The target was a winged helix-turn-helix transcriptional regulator from Myxococcia.

Target sequence: MSQKLITAPPSNDQILQMATRLRVLGEPLRLRLVHQLLQGEFNVTALSVQLGTTQPNISKHLKVLQQNGIVTRRTHKSSAFYGIADRSVVTLCDTVRTGLGISA

Starting nanobody, numbered sequentially along its chain: EVQLLESGGGLVQPGGSLRLSCAASGRISSNGFWAWFRQAPGKERELVSEIRSSGRTKYADSVKGRFTISRDNSKNTLYLQMNSLKPEDTAVYYCNALLLVEGPWREYWGQGTLVTVSS

This is the structural model for those sequences.
Amino acid sequence: MSQKLITAPPSNDQILQMATRLRVLGEPLRLRLVHQLLQGEFNVTALSVQLGTTQPNISKHLKVLQQNGIVTRRTHKSSAFYGIADRSVVTLCDTVRTGLGISA
Amino acid sequence: EVQLLESGGGLVQPGGSLRLSCAASGRISSNGFWAWFRQAPGKERELVSEIRSSGRTKYADSVKGRFTISRDNSKNTLYLQMNSLKPEDTAVYYCNALLLVEGPWREYWGQGTLVTVSS
């Protein structure tokens, strides 16, 4: 039995997309936001309390995450709630945690 | 413990149709990603289609317009309707769930069901 996993190198555009994803997640507050959203969906008010920062600061970082397809926003009774939009983020966070020896 | 069991695979001629089912048992969270992956011999496993709890769907370019993913929440069953099948669709198809069950996200895989498209 032969398993041939021949992967072509990413194109320049693909490298840029990968680098952008890593850069967006590499900011500590945005990583904390993602970690909190791994637990459920929350509005800006809840996230600001949970993370100990201002609502404008939370909104700024959520916008970056949303523009990069990492979180999604839905409206419920005039409130905006955020949740994880992309499964690759869930698996990436798990992979990093496991590689660093951080238990779940 | 969540368990996934696929069914509906088989041999079909080009142009034909199949409907795959994946029954899920155990505690199912309201927040999750459900998906079909496939793996042809000698190839990497690839995402075929995904459906979120919200109903949002996503498809690989190679199957858009031919395959339809759906979920019946009352039966905890994921479906993949495959129409206009081509020999290139021949693969083992795997049911996948990424769920928030007990805090951390957990990924679950079925054992797979073989789809062969051949004359």

Nothing was tested at the bench; all structures and effects on binding were computed predictions.

The first trial made the changes F33Y+G103R in the binder. F33, in CDR1, lay against the target's I84, A85, D86 and R87, while G103, in CDR3, only grazed the target's L38 and Q39. The variant was predicted to bind worse than the starting design, which remained the current lead. It could not be placed reliably on the target, so there were no new contacts to read. Either the added hydroxyl or a long, charged side chain in place of glycine could have been responsible.

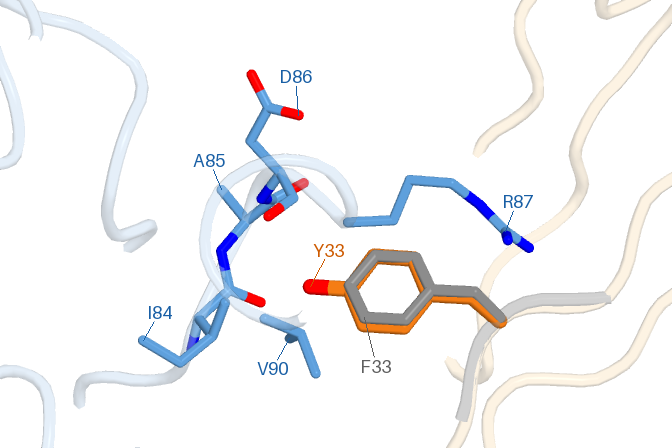
F33Y laid onto the earlier pose, with the old side chain gray, the new one orange and target residues I84, A85, D86, R87 and V90 blue. In every panel, a dashed line is a polar contact in that particular model; only those that persist from model to model count as bonds in the text.

Trial 2 was N96R, at a CDR3 asparagine that formed a hydrogen bond with the target's R87. This design was also predicted to bind worse and was dropped. Its position on the target was uncertain, but the chemistry suggested a cause: a small, neutral partner for R87 had become a large one carrying the same positive charge.

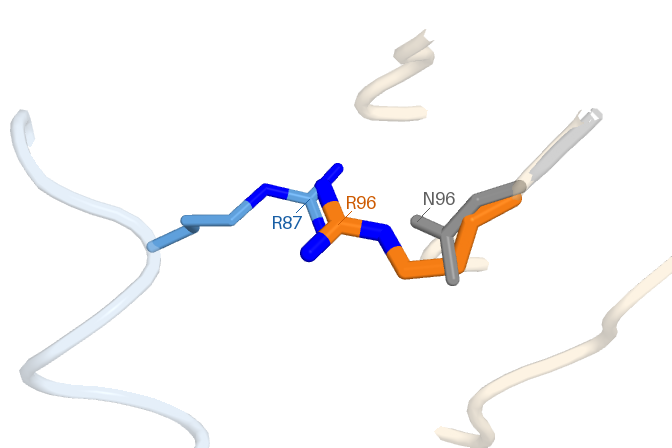
N96R overlaid on the earlier pose, beside the target's R87.

Trial 3 combined N31Y+W105P. In CDR1, N31 only brushed the target's G40 and E41; in CDR3, W105 rested on the target's L38 and V90 and hydrogen-bonded to the L38 backbone. The pair was predicted to bind far better and became the current lead. Y31 hydrogen-bonded to the target backbone at L37 and I84 and lay against L37, G40, E41 and G83. P105 kept only the V90 contact, and the binder's L100 moved from the target's Q39 to I84. Glycines leave backbone exposed, which plausibly suited a flat ring with a polar tip. The contacts pointed to the tyrosine, although the two changes were not tested apart.

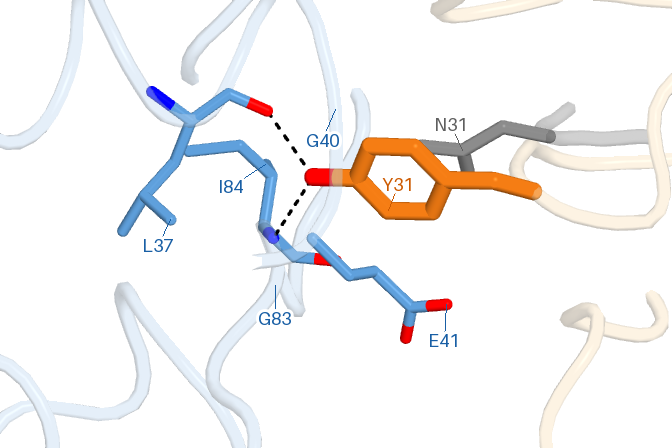
N31Y among the target's L37, G40, E41, G83 and I84.

Trial 4 made F33Y alone on the new lead, where the phenylalanine still covered the target's I84 to R87. It was predicted to bind far worse and was set aside. No dependable complex emerged. Because tyrosine differs from phenylalanine by just a hydroxyl, the likely explanation was that this site had no room for the extra oxygen, or buried it without a hydrogen-bonding partner.

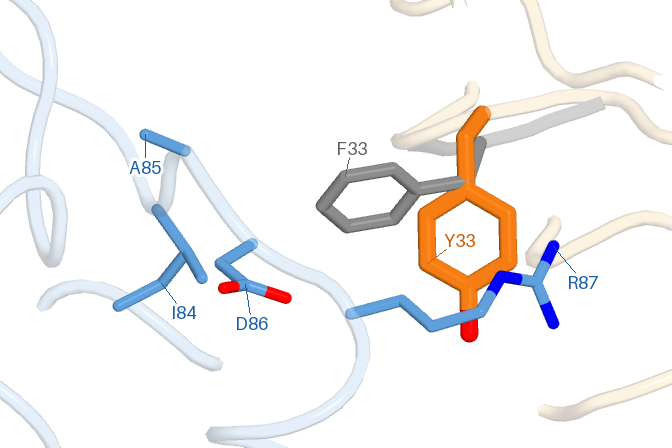
F33Y superimposed on the earlier pose, with the target's I84, A85, D86 and R87.

In trial 5, N96H+L100K replaced the asparagine bonded to the target's R87 and the leucine resting on its I84. The result was predicted to bind far worse than the current lead, and neither change was kept. With no trustworthy placement, the cause stayed open. Histidine may have missed the geometry of the hydrogen bond, or lysine may have brought a charge against a nonpolar surface.

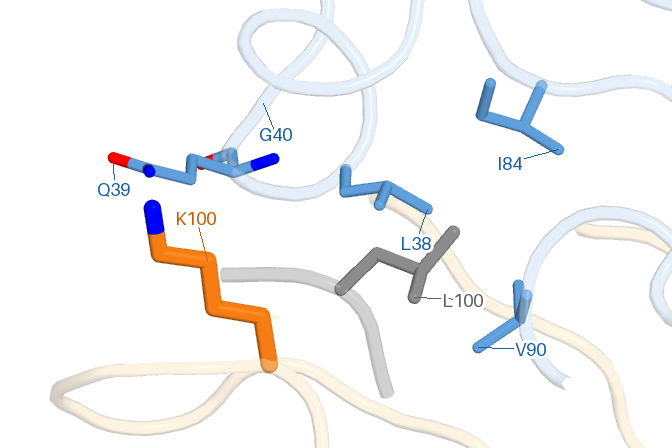
L100K laid onto the earlier pose, near the target's L38, Q39, G40, I84 and V90.

Trial 6, F33R+G103W, altered the ring lying along the target's I84 to R87 and the glycine at the edge of its L38 and Q39. This variant was predicted to bind far worse, leaving the current lead in place. Its contacts could not be established. Arginine would have exchanged a nonpolar face for a positive charge near R87, while tryptophan might have crowded the target or restricted the CDR3 turn.

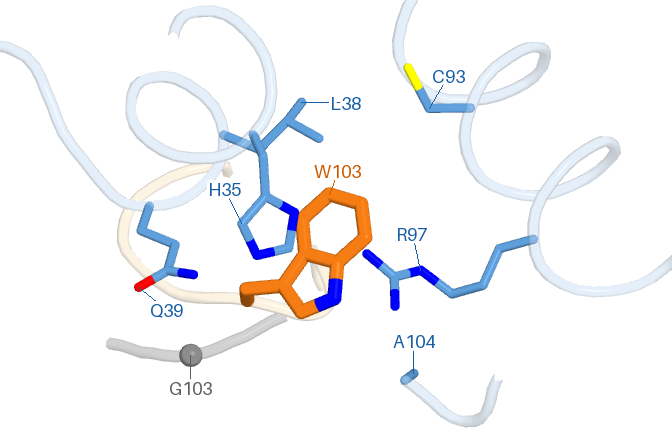
G103W overlaid on the earlier pose, with the target's H35, L38, Q39, C93, R97 and A104.

Trial 7 introduced E50H+L100R. E50, in CDR2, leaned on the target's R87 and formed a salt bridge with it, and L100 touched the target's I84. The design was predicted to bind far worse and was discarded. No clear binding arrangement was found. A mostly neutral histidine would not replace glutamate's attraction to arginine, though the new charge at position 100 could equally have done the damage.

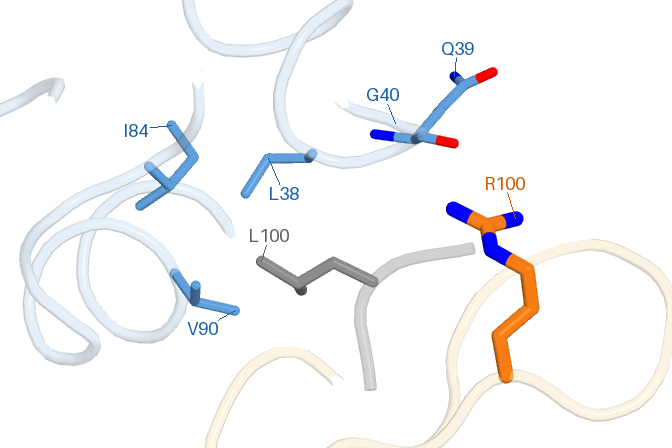
L100R set onto the earlier pose, beside the target's L38, Q39, G40, I84 and V90.

Trial 8 was Y31F+R52N. Y31 held its hydrogen bonds to the target backbone at L37 and I84, while R52, in CDR2, lay against the target's A85 and bonded to its backbone. The variant was predicted to bind far worse, and the current lead stood. Of the tyrosine's contacts, F31 retained only G40; N52 merely skimmed I84, and the binder's L100 lost its hold on that residue. This suggested that the hydroxyl helped seat the ring, but the arginine was lost at the same time and may have mattered too.

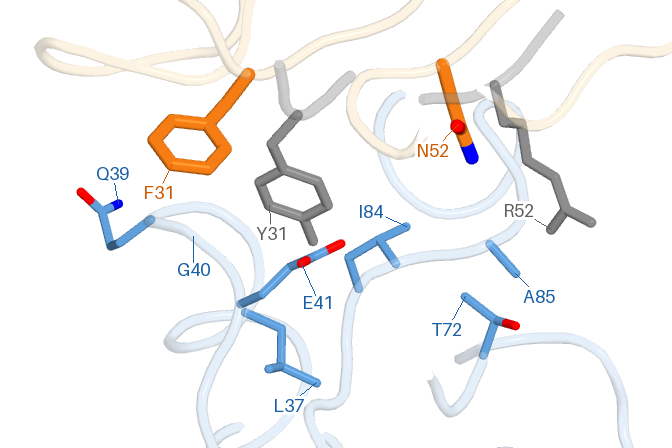
Y31F+R52N with the target's L37, Q39, G40, E41, T72, I84 and A85.

Trial 9 changed the same two backbone-binding residues through Y31N+R52S. It too was predicted to bind far worse and was not carried forward. N31 made a hydrogen bond to the backbone of the target's L38, and S52 had no lasting contact. The nanobody shifted, bringing its P105 against the target's D94 and taking its L100 off I84. The shorter side chains apparently could not hold the earlier position.

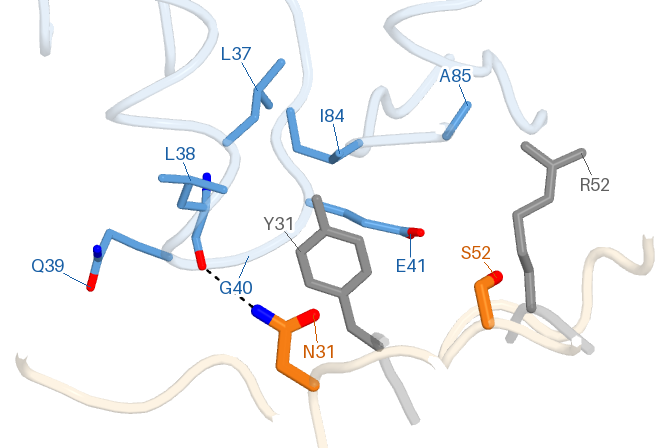
Y31N+R52S with the target's L37 to E41, I84 and A85.

Trial 10 paired F33Y+L100K, at two nonpolar residues that both touched the target's I84, with F33 extending along to R87. The combination was predicted to bind far worse and was rejected. It gave no reliable structure of the complex. Since F33Y alone had caused a large setback on this lead, the trial said little about the lysine.

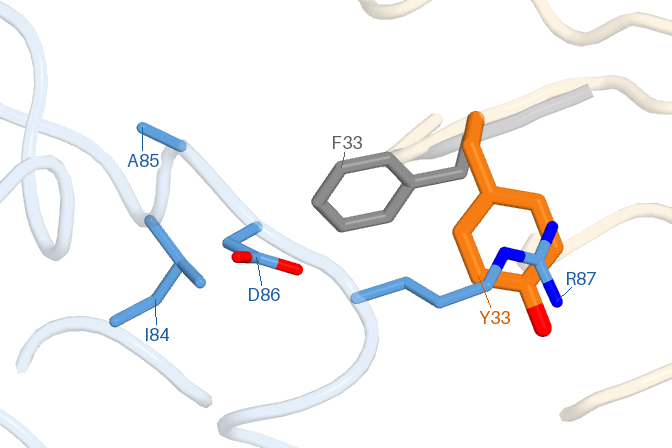
F33Y placed over the earlier pose, against the target's I84 to R87.

Trial 11 made the single change S53W, at a CDR2 serine that had no consistent contact with the target. Predicted to bind better, it became the current lead. W53 spread across the target's E41, T72, R74, G83 and I84 and hydrogen-bonded to the I84 backbone, while the binder's R52 gained a salt bridge with the target's D86. Here the credit belonged to one change. The broad indole probably covered a strand surface that serine was too small to reach.

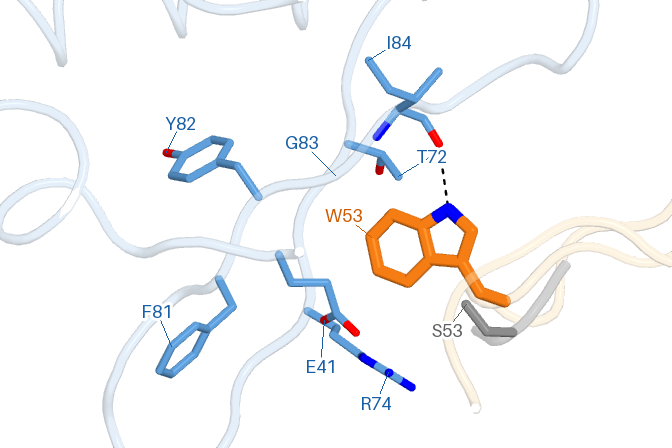
S53W with the target's E41, T72, R74 and F81 to I84.

Trial 12 brought Y31I+L98F+L100Y+P105A. Y31 was bonded to the target backbone at L37 and I84. The three CDR3 residues all met the target's V90, with L98 also touching R87, L100 touching I84 and P105 touching L38. The design was predicted to bind far worse, and all four changes were dropped. Its placement was unresolved. Isoleucine has no side-chain hydrogen bonding, and two new rings might have overfilled the space around V90, but no single cause could be assigned.

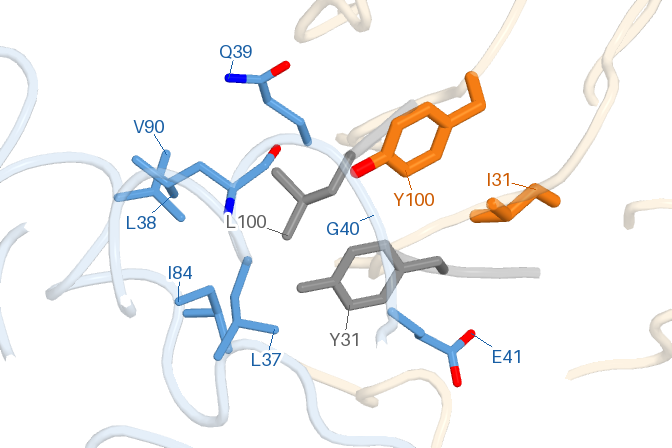
Y31I+L100Y laid onto the earlier pose, with the target's L37 to E41, I84 and V90.

In trial 13, W53L replaced the tryptophan covering the target's E41, T72, R74, G83 and I84. The leucine version was predicted to bind worse, so tryptophan stayed. L53 made only a glancing contact with E41, the backbone hydrogen bond disappeared, and the binder's R52 lost its salt bridge to the target's D86. Being hydrophobic seemed insufficient here without tryptophan's breadth and hydrogen bonding.

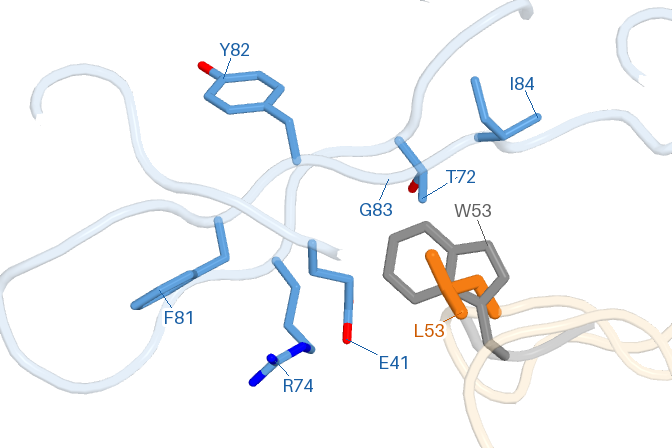
W53L beside the target's E41, T72, R74 and F81 to I84.

Trial 14, W53S+L100G, exchanged that same tryptophan along with the leucine lying on the target's I84 and V90. This variant was predicted to bind far worse and was abandoned. No credible bound position was found. An earlier lead had managed with S53, so the glycine probably contributed, by removing nonpolar contact or loosening CDR3.

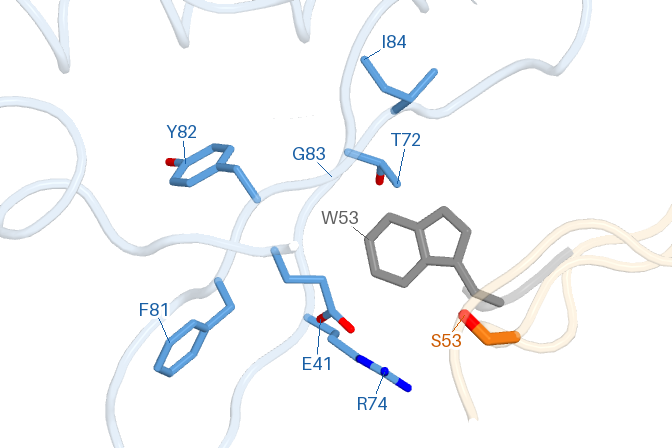
W53S overlaid on the earlier pose, with the target's E41, T72, R74 and F81 to I84.

Trial 15 rewrote part of CDR3 with L98E+L100V+V101N+P105Y. L98, L100 and P105 surrounded the target's V90, reaching R87, I84 and L38 respectively, and V101 lightly touched the target's L38 and Q39. The set was predicted to bind far worse, and the current lead was unchanged. The new contacts were too uncertain to interpret. Glutamate might have seemed a natural partner for R87, but position 98 also faced V90, where burying a charge could be costly. The other changes could not be ruled out.

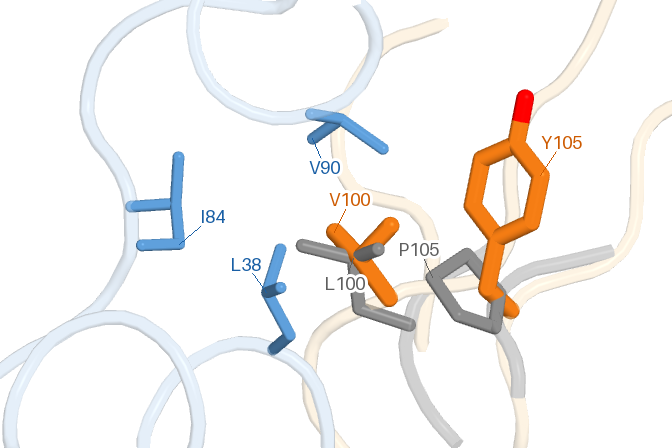
L100V+P105Y superimposed on the earlier pose, near the target's L38, I84 and V90.

Trial 16 was F33M+N96D, involving the ring along the target's I84 to R87 and the asparagine bonded to R87. The pair was predicted to bind far worse and went no further. Again the nanobody had no well-defined position. Flexible methionine may have been a poor substitute for a flat ring, and aspartate may have been repelled by the binder's E50 and E107, which already paired with R87.

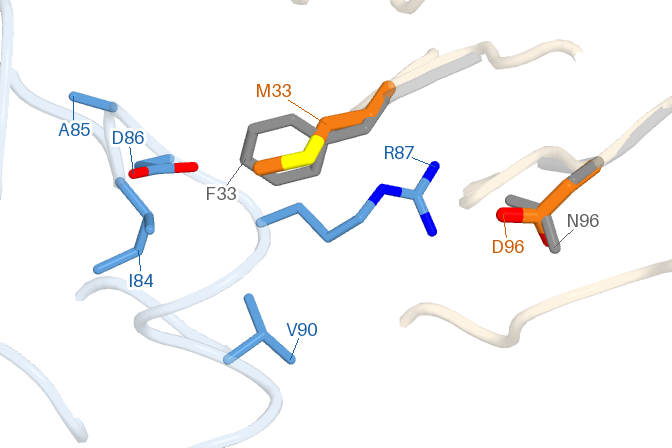
F33M+N96D laid onto the earlier pose, with the target's I84 to R87 and V90.

Trial 17 made S54T+E102S at the rim of the interface, where S54 grazed the target's T72 and E102 its Q39. The variant was predicted to bind better and took over as the current lead. T54 brushed the target's T72 and R73, and S102 remained in faint contact with Q39. The binder's R52 settled against the target's A85 and gave up its salt bridge with D86. These small rearrangements did not explain the gain.

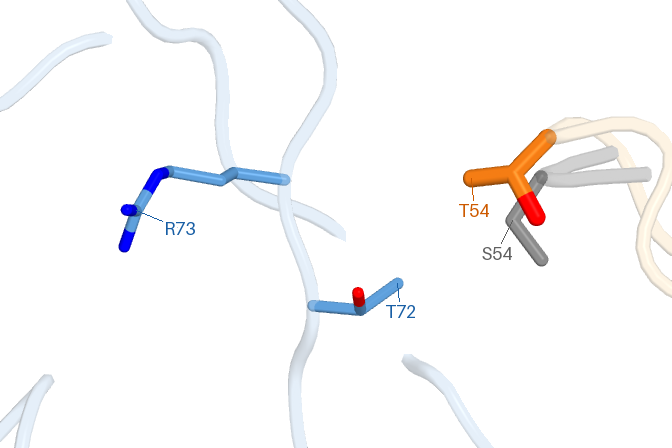
S54T next to the target's T72 and R73.

Trial 18 combined I28T+L99I+P104K+P105F. Of these residues, only P105 made steady contact with the target, at V90. This design was predicted to bind better, and all four changes were kept. F105 lay against the target's L38 as well as V90, K104 just reached the target's A104, and T28 and I99 made no lasting contact. The binder's W53 added the target's R73, L100 moved from I84 to Q39, and E50 kept its salt bridge with R87 while no longer pressing against it. Fuller coverage of the nonpolar patch by phenylalanine was a plausible reason, although replacing two prolines could also have reshaped the loop, and no change was isolated.

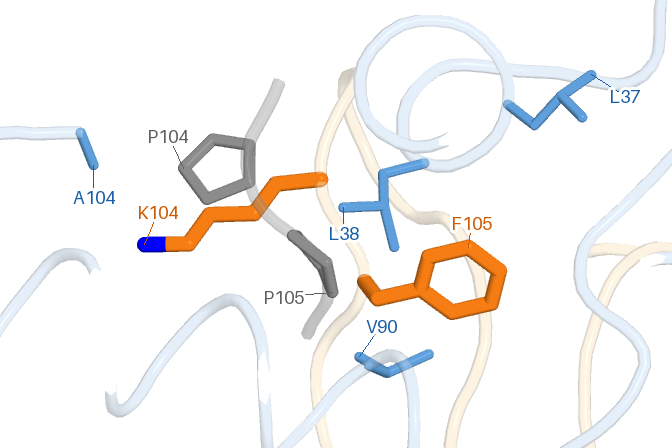
P104K+P105F with the target's L37, L38, V90 and A104.

That design was the best overall and was predicted to bind far better than the starting nanobody, with a confidently modelled interface. It differed from the start by I28T+N31Y+S53W+S54T+L99I+E102S+P104K+W105F.

Final sequence: EVQLLESGGGLVQPGGSLRLSCAASGRTSSYGFWAWFRQAPGKERELVSEIRWTGRTKYADSVKGRFTISRDNSKNTLYLQMNSLKPEDTAVYYCNALILVSGKFREYWGQGTLVTVSS

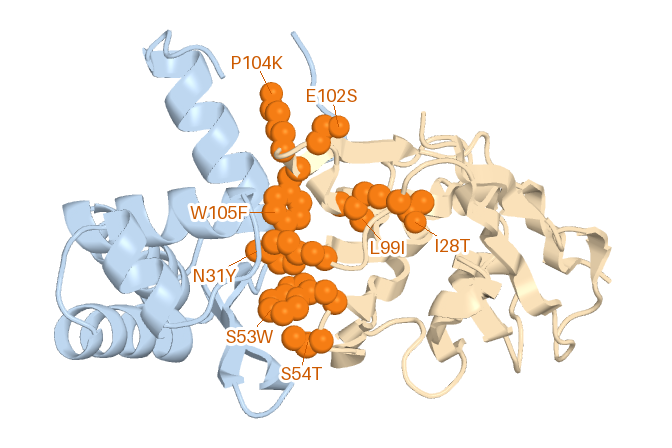
The whole final complex, with the target pale blue, the binder pale orange and the side chains that differ from the start as orange spheres.

Taken together, the predictions favored a binder with three particular aromatic residues around the target's I84: tyrosine at 31 to bond to exposed backbone, phenylalanine at 33 to lie along I84 to R87, and tryptophan at 53 to cover the neighboring strands. They favored keeping the binder's E50 and E107 as acidic partners for the target's R87, with N96 as a small, neutral hydrogen-bonding partner. Over the target's L38, Q39 and V90, they favored a nonpolar CDR3 face, with leucines at 98 and 100 and, in the best design, phenylalanine at the more permissive position 105. Every lead also kept R52 near the target's A85.

The clearest things to avoid were a hydroxyl on the ring at binder position 33, arginine at 96 and a smaller side chain at 53, each shown by a single change. Combined changes argued, less directly, against replacing Y31, E50 or R52, and against placing a charge at 98 or 100.